Student: The target is a DUF2555 domain-containing protein from an unclassified Synechococcus: MGPASITPEQLEAFDEVGIAELARRLEEDDYPTPFAGLGDWHLLRALAIHRPELVKPYVHLVDQEPFDEE

The starting nanobody, numbered sequentially, is: QVQLVESGGGLVQAGGSLRLACIASGRTSDLWGMAWFRQAPGKEREFVAAIKWRSGNTYYGESVKGRFTISRDNAKNTVYLQMNRLKPEDTAVYFCAAAGKLLFYYDSEGAYDFWGQGTQVTVSS

Here is the predicted structure of the unmutated complex.
Amino acid sequence: MGPASITPEQLEAFDEVGIAELARRLEEDDYPTPFAGLGDWHLLRALAIHRPELVKPYVHLVDQEPFDEE
Amino acid sequence: QVQLVESGGGLVQAGGSLRLACIASGRTSDLWGMAWFRQAPGKEREFVAAIKWRSGNTYYGESVKGRFTISRDNAKNTVYLQMNRLKPEDTAVYFCAAAGKLLFYYDSEGAYDFWGQGTQVTVSS
């Protein structure tokens, strides 16, 4: 994942397969660092705003506020 | 809506072992992980060990790695801390904590929404 900003190109690139893998990583804690996990959560939250039809099965992951050390 | 009760604390000689238990009750289906922290007199609360609920991944503070083991009873909402080769510096109040939201920073107190009252562990030389 690049800088903290999320681009429209990233959001438009997702399909059902891509979002299922993103959700899987969040559910299974499949990350080497907490930063990578928070990055994916922010990405899924942005997807919930801009592409809500794709995120509908995964709303349980984005309706919470995980602790962020910053 | 989640209550945590610790047990198993007490007095033990250096080199000995103790097993702490933490029983979670209430809305436990929403938990993402549980952890042990400890606080010695005059010190800040210190991370000891954590277990993430979905993955089963475990994490340890450097001072206890290799001596302490965190585990979970799959059939119950109970987490254990097996403490072996105890040292006087392990003397502290041990607190159980639980996360009600996605858990990334497992070693930070702020990641945990629910806390037990603590159980005293005293290790004599």
């Amino acid at each position: 994942m690049g800088p903290a900003s999320i681009t429209p190109e990233q959001l438009e690139a997702f399909d059902e397969v891509g979002i299922a893998e993103l959700a899987r990583r969040l559910e299974e804690d499949d990350y080497p660092t907490p930063f990578a996990g928070l990055g994916d959560w922010h990405l899924l939250r942005a997807l919930a705003i801009h592409r809500p039809e794709l995120v509908k099965p995964y709303v349980h992951l984005v309706d919470q506020e995980p602790f962020d050390e910053e | 809506q989640v209550q945590l009760v610790e047990s198993g604390g007490g007095l033990v000689q250096a080199g000995g072992s103790l097993r702490l238990a933490c029983i979670a009750s209430g809305r436990t289906s929403d938990l993402w992980g549980m952890a042990w922290f400890r606080q010695a007199p005059g010190k800040e609360r210190e991370f000891v060990a954590a277990i993430k609920w979905r993955s089963g991944n475990t994490y340890y503070g450097e001072s206890v790695k290799g001596r302490f083991t965190i585990s979970r009873d799959n059939a119950k909402n109970t987490v254990y801390l097996q403490m072996n080769r105890l040292k006087p510096e392990d003397t502290a109040v041990y607190f159980c904590a639980a996360a009600g939201k996605l858990l990334f920073y497992y070693d930070s107190e702020g990641a945990y929404d629910f806390w037990g009252q603590g159980t005293q562990v005293t290790v004599s030389s």

Tutor: All the structures and binding effects here come from computation, not measurement.

Student: Do the binder mutations Y59->M and K101->V leave predicted affinity intact?

Tutor: No, predicted affinity drops sharply. In the template, meaning the best design so far, Y59 in CDR2 hydrogen-bonds to target D29, and K101 in CDR3 lies against target Q64, P66 and F67. Methionine lacks the hydroxyl, and valine is short and uncharged. Either could matter, but the variant has no reliable pose to inspect. We keep the starting design.

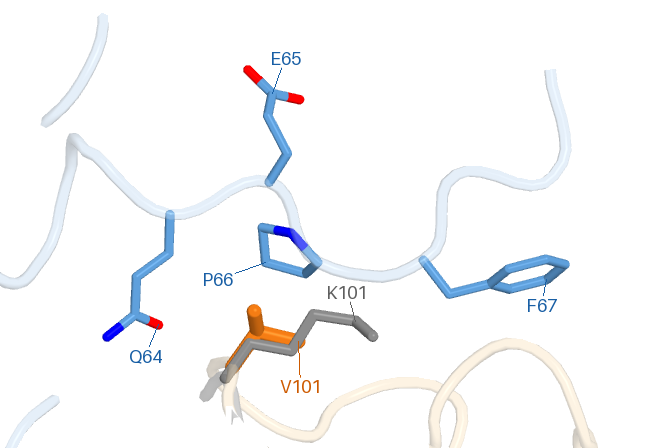
Binder K101->V near target Q64, E65, P66 and F67, with the old side chain gray, the new one orange and target residues blue. In every panel, a dashed line is a polar contact in that particular model; the discussion ignores those that don't recur across predictions.

Student: What verdict would you give K52->N with N57->F?

Tutor: Very unfavourable; predicted binding falls far. In CDR2, K52 forms a salt bridge with target D29, while N57 only grazes that residue. The pair removes a positive charge and puts a greasy ring beside a carboxylate, both plausible costs. No dependable complex emerges, so I cannot divide the blame.

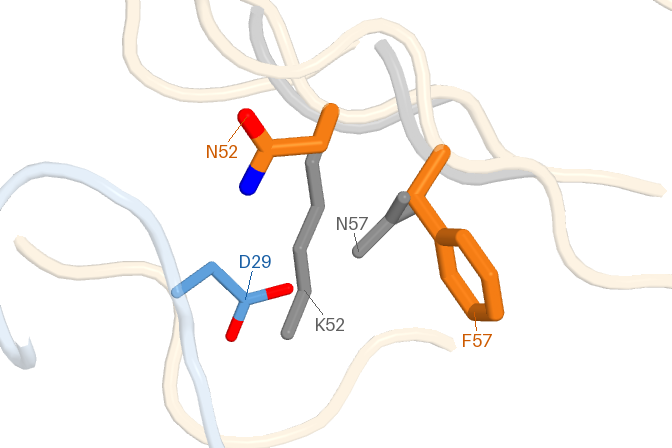
N57->F and K52->N near target D29, with the variant overlaid on the earlier pose.

Student: Hypothetically, would K101->H alone make the binder worse or better?

Tutor: Much worse, by prediction, and its placement becomes uncertain. Lysine stretches along target Q64, P66 and F67, in a generally acidic tail. Histidine is shorter, stiffer and mostly neutral. I infer that this position needs reach, positive charge or both.

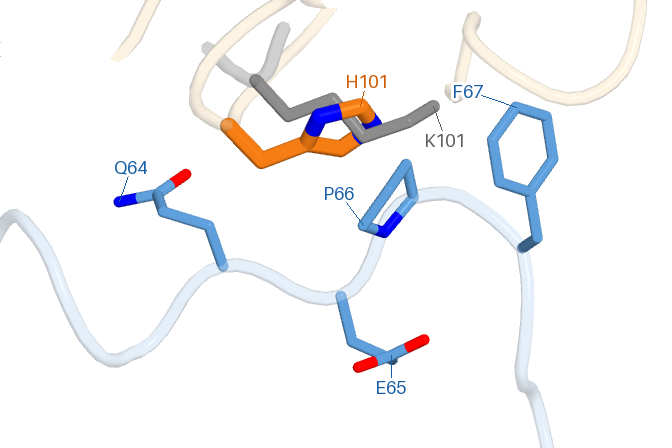
K101->H beside target Q64, E65, P66 and F67.

Student: Does L102->I with F104->Y improve predicted binding?

Tutor: No, it makes it far worse, with no trustworthy pose. Both residues are in CDR3. L102 touches target W41, Q64 and P66, and its backbone hydrogen-bonds to Q64. F104 nestles among target L26, P34, G37, L38, W41 and P66. Isoleucine branches closer to the backbone, and tyrosine brings a hydroxyl into largely nonpolar surroundings. This patch may be too snug for one or both.

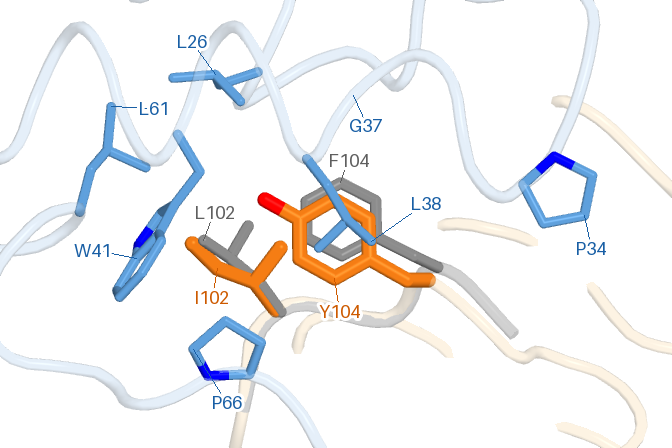
F104->Y and L102->I among target L26, P34, G37, L38, W41, L61 and P66.

Student: Is affinity expected to stay intact with K52->F and Y59->N?

Tutor: No, it is expected to drop steeply. The template holds target D29 through K52's salt bridge and Y59's hydrogen bond. Phenylalanine can make neither, and asparagine may be too short to stand in for tyrosine. Disturbing both together could explain the result, though the model cannot place this variant convincingly.

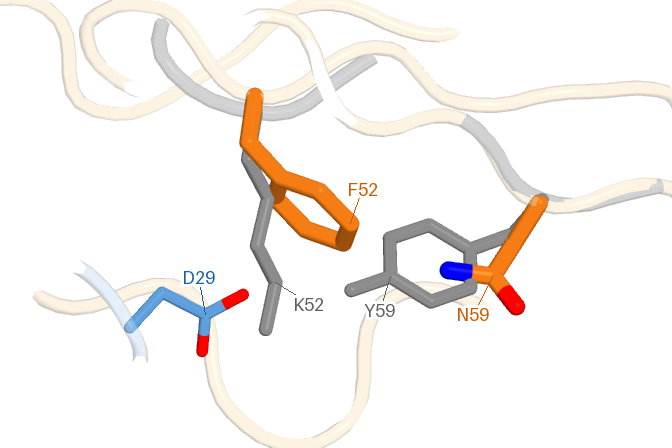
K52->F and Y59->N near target D29, with the variant superimposed on the earlier pose.

Student: What is the verdict on N57->E?

Tutor: Strongly unfavourable; modelled binding goes down and the pose is unresolved. N57 hardly meets target D29, so there is little contact to lose. More likely, the added negative charge is repelled by that aspartate and its acidic neighbours. A marginal position can still be sensitive to what goes there.

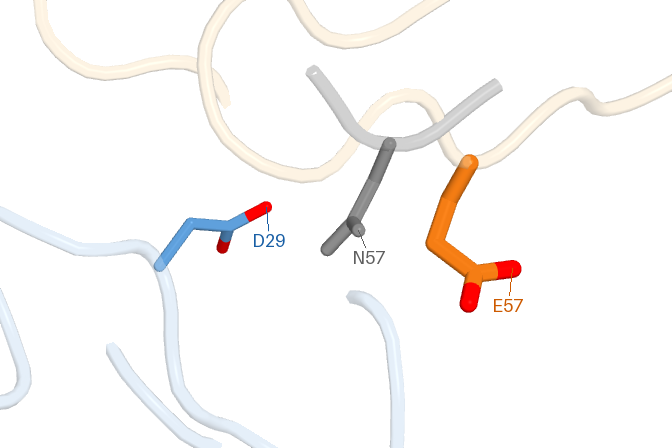
N57->E next to target D29.

Student: Would K101->L with Y105->L make the binder worse or better?

Tutor: Far worse in the prediction, which finds no convincing arrangement. Binder Y105, in CDR3, spreads across target P34, L38, F67, D68 and E69, a mixed surface suited to a broad ring with a polar tip. Leucine covers less. K101 also loses its charge and reach along target Q64, P66 and F67, so I cannot isolate the tyrosine's contribution.

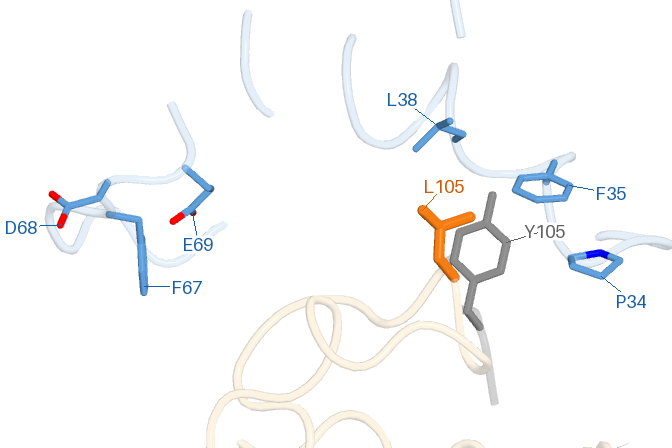
Y105->L against target P34, F35, L38, F67, D68 and E69.

Student: Does Y59->R improve binding in the model?

Tutor: No, modelled binding is much worse. Arginine might seem a natural replacement for tyrosine's hydrogen bond to target D29, yet no credible pose results. The contacts do not explain this. Perhaps the ring's shape matters, or another positive charge fits poorly near binder K52.

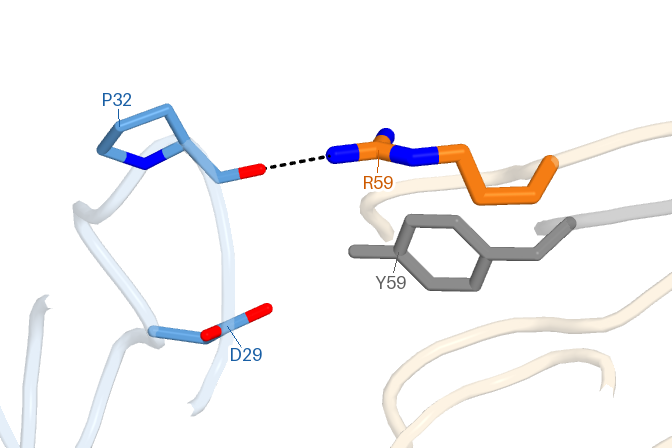
Y59->R near target D29 and P32.

Student: Do F104->L and G110->L preserve predicted affinity?

Tutor: No, it falls a long way, leaving the binding geometry unclear. Leucine keeps position 104 hydrophobic but gives up the flat ring that fits around target L38, W41 and P66. G110, also in CDR3, just brushes target F67, and a side chain there could crowd the interface or strain the loop. Either might be responsible.

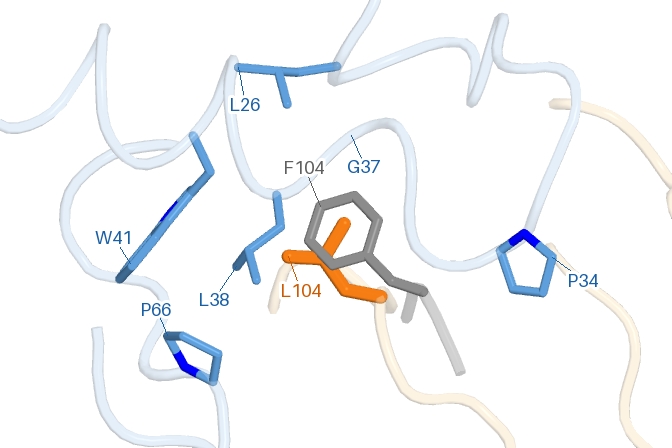
F104->L among target L26, P34, G37, L38, W41 and P66.

Student: How would you judge F104->I with G110->Y?

Tutor: Very unfavourable; computed binding goes down, again without a settled pose. Isoleucine may fill F104's hydrophobic site poorly, while tyrosine adds considerable bulk where glycine skims target F67. Every replacement of F104 has come with another mutation, so its importance is suggested rather than isolated. The starting design remains the template.

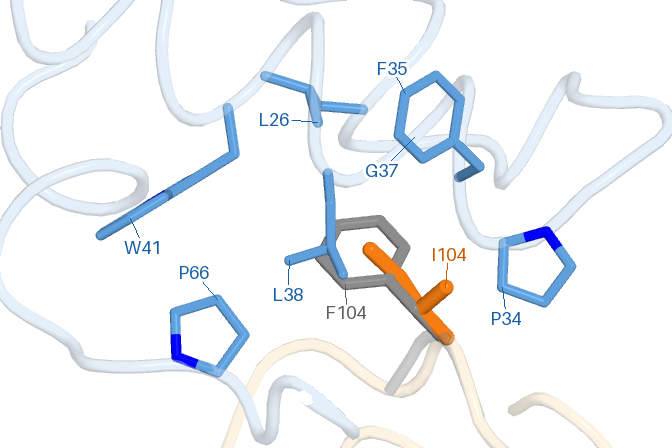
F104->I among target L26, P34, F35, G37, L38, W41 and P66, with the variant laid over the earlier pose.

Student: Hypothetically, would W32->R with G100->V make binding worse or better?

Tutor: Better, according to the prediction. W32 in CDR1 rests on target L61, whereas arginine forms a salt bridge with target E27 and hydrogen-bonds to its backbone. In CDR3, G100 has no lasting contact, and valine only brushes target Q64. The arginine looks the likelier contributor, but it is not tested alone.

Elsewhere, binder K52 moves its salt bridge from target D29 to D30, packs there, and hydrogen-bonds to the D29 backbone. Y59 loses its bond to D29, and K101 leaves target F67, so those particular contacts appear dispensable. Both mutations enter the template.

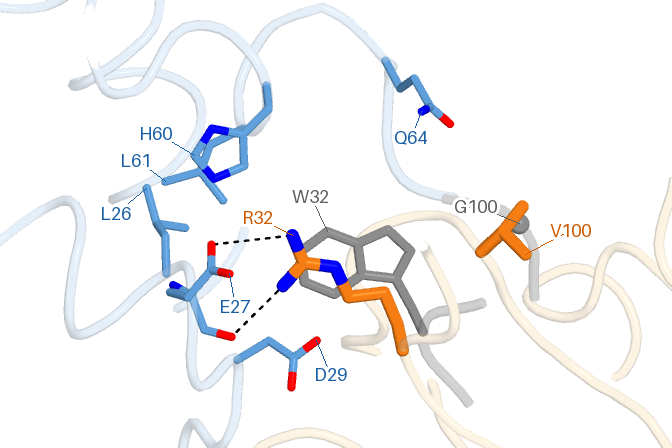
W32->R and G100->V with target L26, E27, D29, H60, L61 and Q64.

Student: Does L103->K improve predicted binding over this new template?

Tutor: No, it makes it much worse, and no reliable pose remains. L103 in CDR3 hydrogen-bonds to target D29 through its backbone, which lysine could also do, so that contact does not explain the loss. Leucine may help shape the loop between L102 and F104. A nearby acid evidently does not guarantee that lysine will suit.

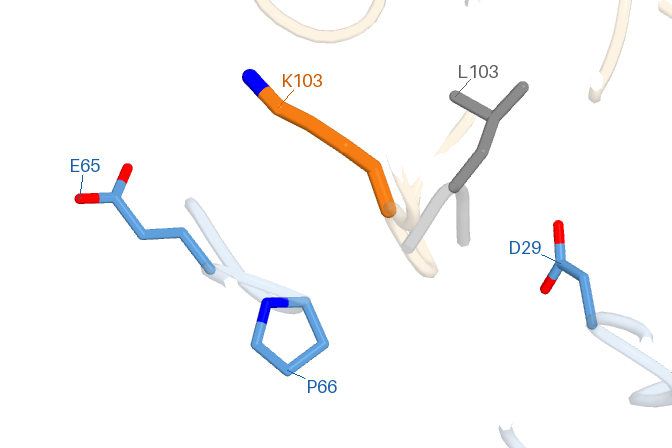
L103->K with target D29, E65 and P66.

Student: Does L102->I by itself leave modelled affinity intact?

Tutor: No, modelled affinity drops greatly. In this template, L102 sits against target L26 and W41; isoleucine meets target L61 instead. CDR2 shifts too. Binder R54 gains packing on target E27, and S55 bonds to the backbone of target E28, but K52 and N57 lose their packing on target D30, along with K52's salt bridge. Since the side chains are isomers, I infer that leucine's shape matters. We keep L102.

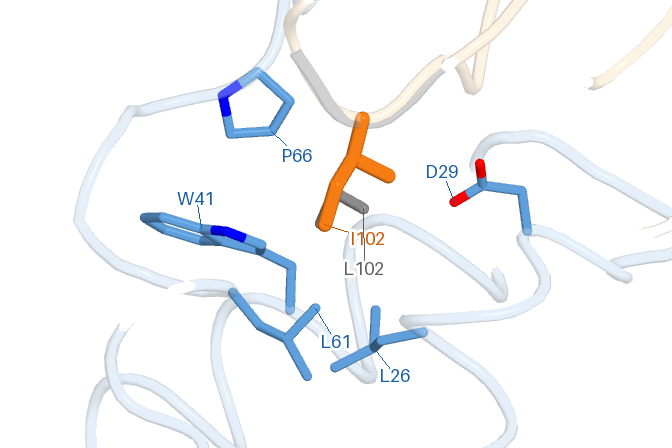
L102->I among target L26, D29, W41, L61 and P66.

Student: What verdict do N57->S and Y105->D get?

Tutor: Strongly unfavourable; predicted binding goes down, with no clear docking position. N57 now packs against target D30 and hydrogen-bonds to it, which serine may be too short to do. Y105 covers target P34, F67, D68 and E69, and aspartate would replace that ring with a negative charge beside acids. Repulsion is plausible, but the mutations are not separated.

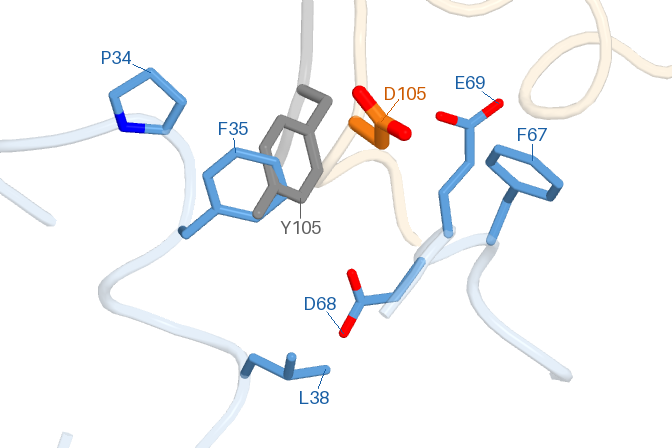
Y105->D near target P34, F35, L38, F67, D68 and E69.

Student: Would K101->R with D113->E make the binder worse or better?

Tutor: Better, as computed. K101 packs only against target Q64 in this template, while arginine extends over Q64, E65 and F67. Position 113, in CDR3, makes no persistent target contact as either acid. Meanwhile, binder Y105 regains target L38, and K52 returns its salt bridge to target D29, giving up D30 and the D29 backbone bond.

A long, positive side chain at 101 fits this result and the losses with valine, histidine and leucine, although D113->E could contribute indirectly. Both mutations carry forward.

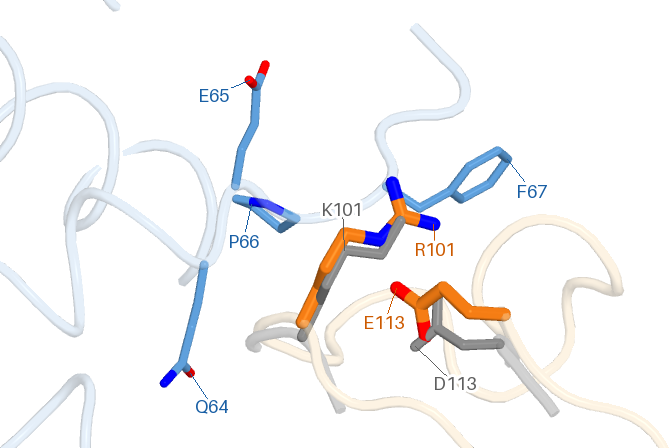
K101->R and D113->E, shown with target Q64, E65, P66 and F67.

Student: Does S55->N improve predicted binding?

Tutor: Yes. S55 in CDR2 scarcely reaches target E28 and D29. Asparagine packs against D29 and hydrogen-bonds to both its side chain and backbone, so the longer, neutral amide seems well suited to this acidic loop. Binder K52 loses packing on D29 but bonds to the backbone of target P34. R54 gains a bond to the backbone of target E27 and packing on E28, while F104 loses contact with target Y31 and P34. This step joins the template.

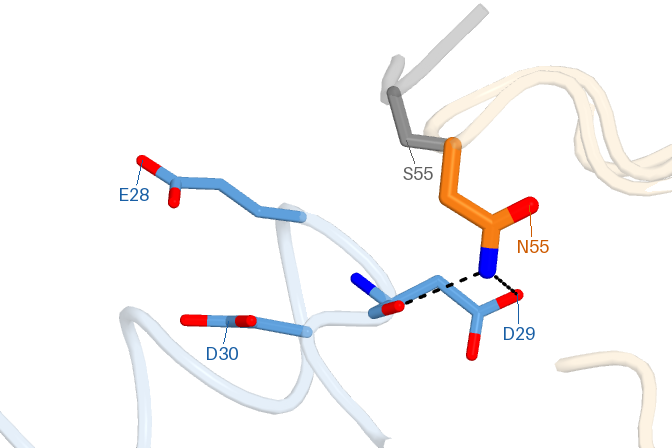
S55->N beside target E28, D29 and D30.

Student: Which design comes out best overall?

Tutor: The one combining W32->R, S55->N, G100->V, K101->R and D113->E. It is predicted to bind far better than the start, with a confidently modelled interface: QVQLVESGGGLVQAGGSLRLACIASGRTSDLRGMAWFRQAPGKEREFVAAIKWRNGNTYYGESVKGRFTISRDNAKNTVYLQMNRLKPEDTAVYFCAAAVRLLFYYDSEGAYEFWGQGTQVTVSS

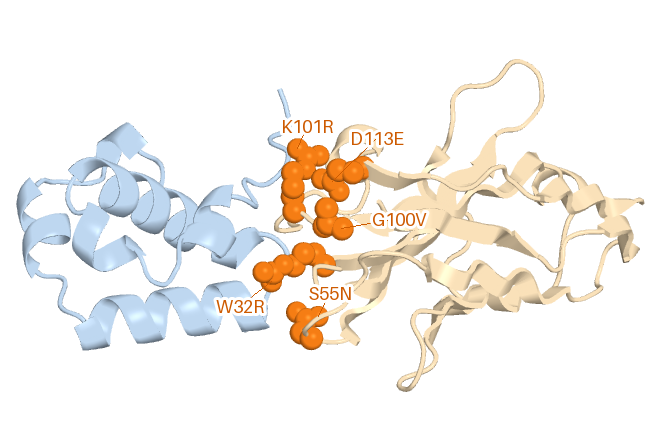
The whole final complex, with the target pale blue, the binder pale orange and side chains that differ from the start as orange spheres.

Student: So what does this target want from a binder?

Tutor: The predictions favour positive and polar side chains facing its acidic stretch. Binder R32 and R54 pair with target E27, while K52's charge and N55's amide engage target D29. Binder Y59 and Y106 rest on target P34.

In CDR3, they favour closely fitted hydrophobic residues: leucine at 102 against target W41, Q64 and P66, with a backbone bond to Q64; phenylalanine at 104 against G37, L38 and P66; and tyrosine at 105 across F35, L38 and F67 through E69. The support for those two rings comes from contacts and paired mutations. Position 101 seems to need a long, positive side chain along target Q64, E65 and F67.

They argue against negative charge at binder position 57 and possibly 105, histidine at 101, isoleucine at 102, and perhaps bulk at 110. Positive charge needs the right placement too, since arginine at 59 and lysine at 103 each sharply weaken predicted binding.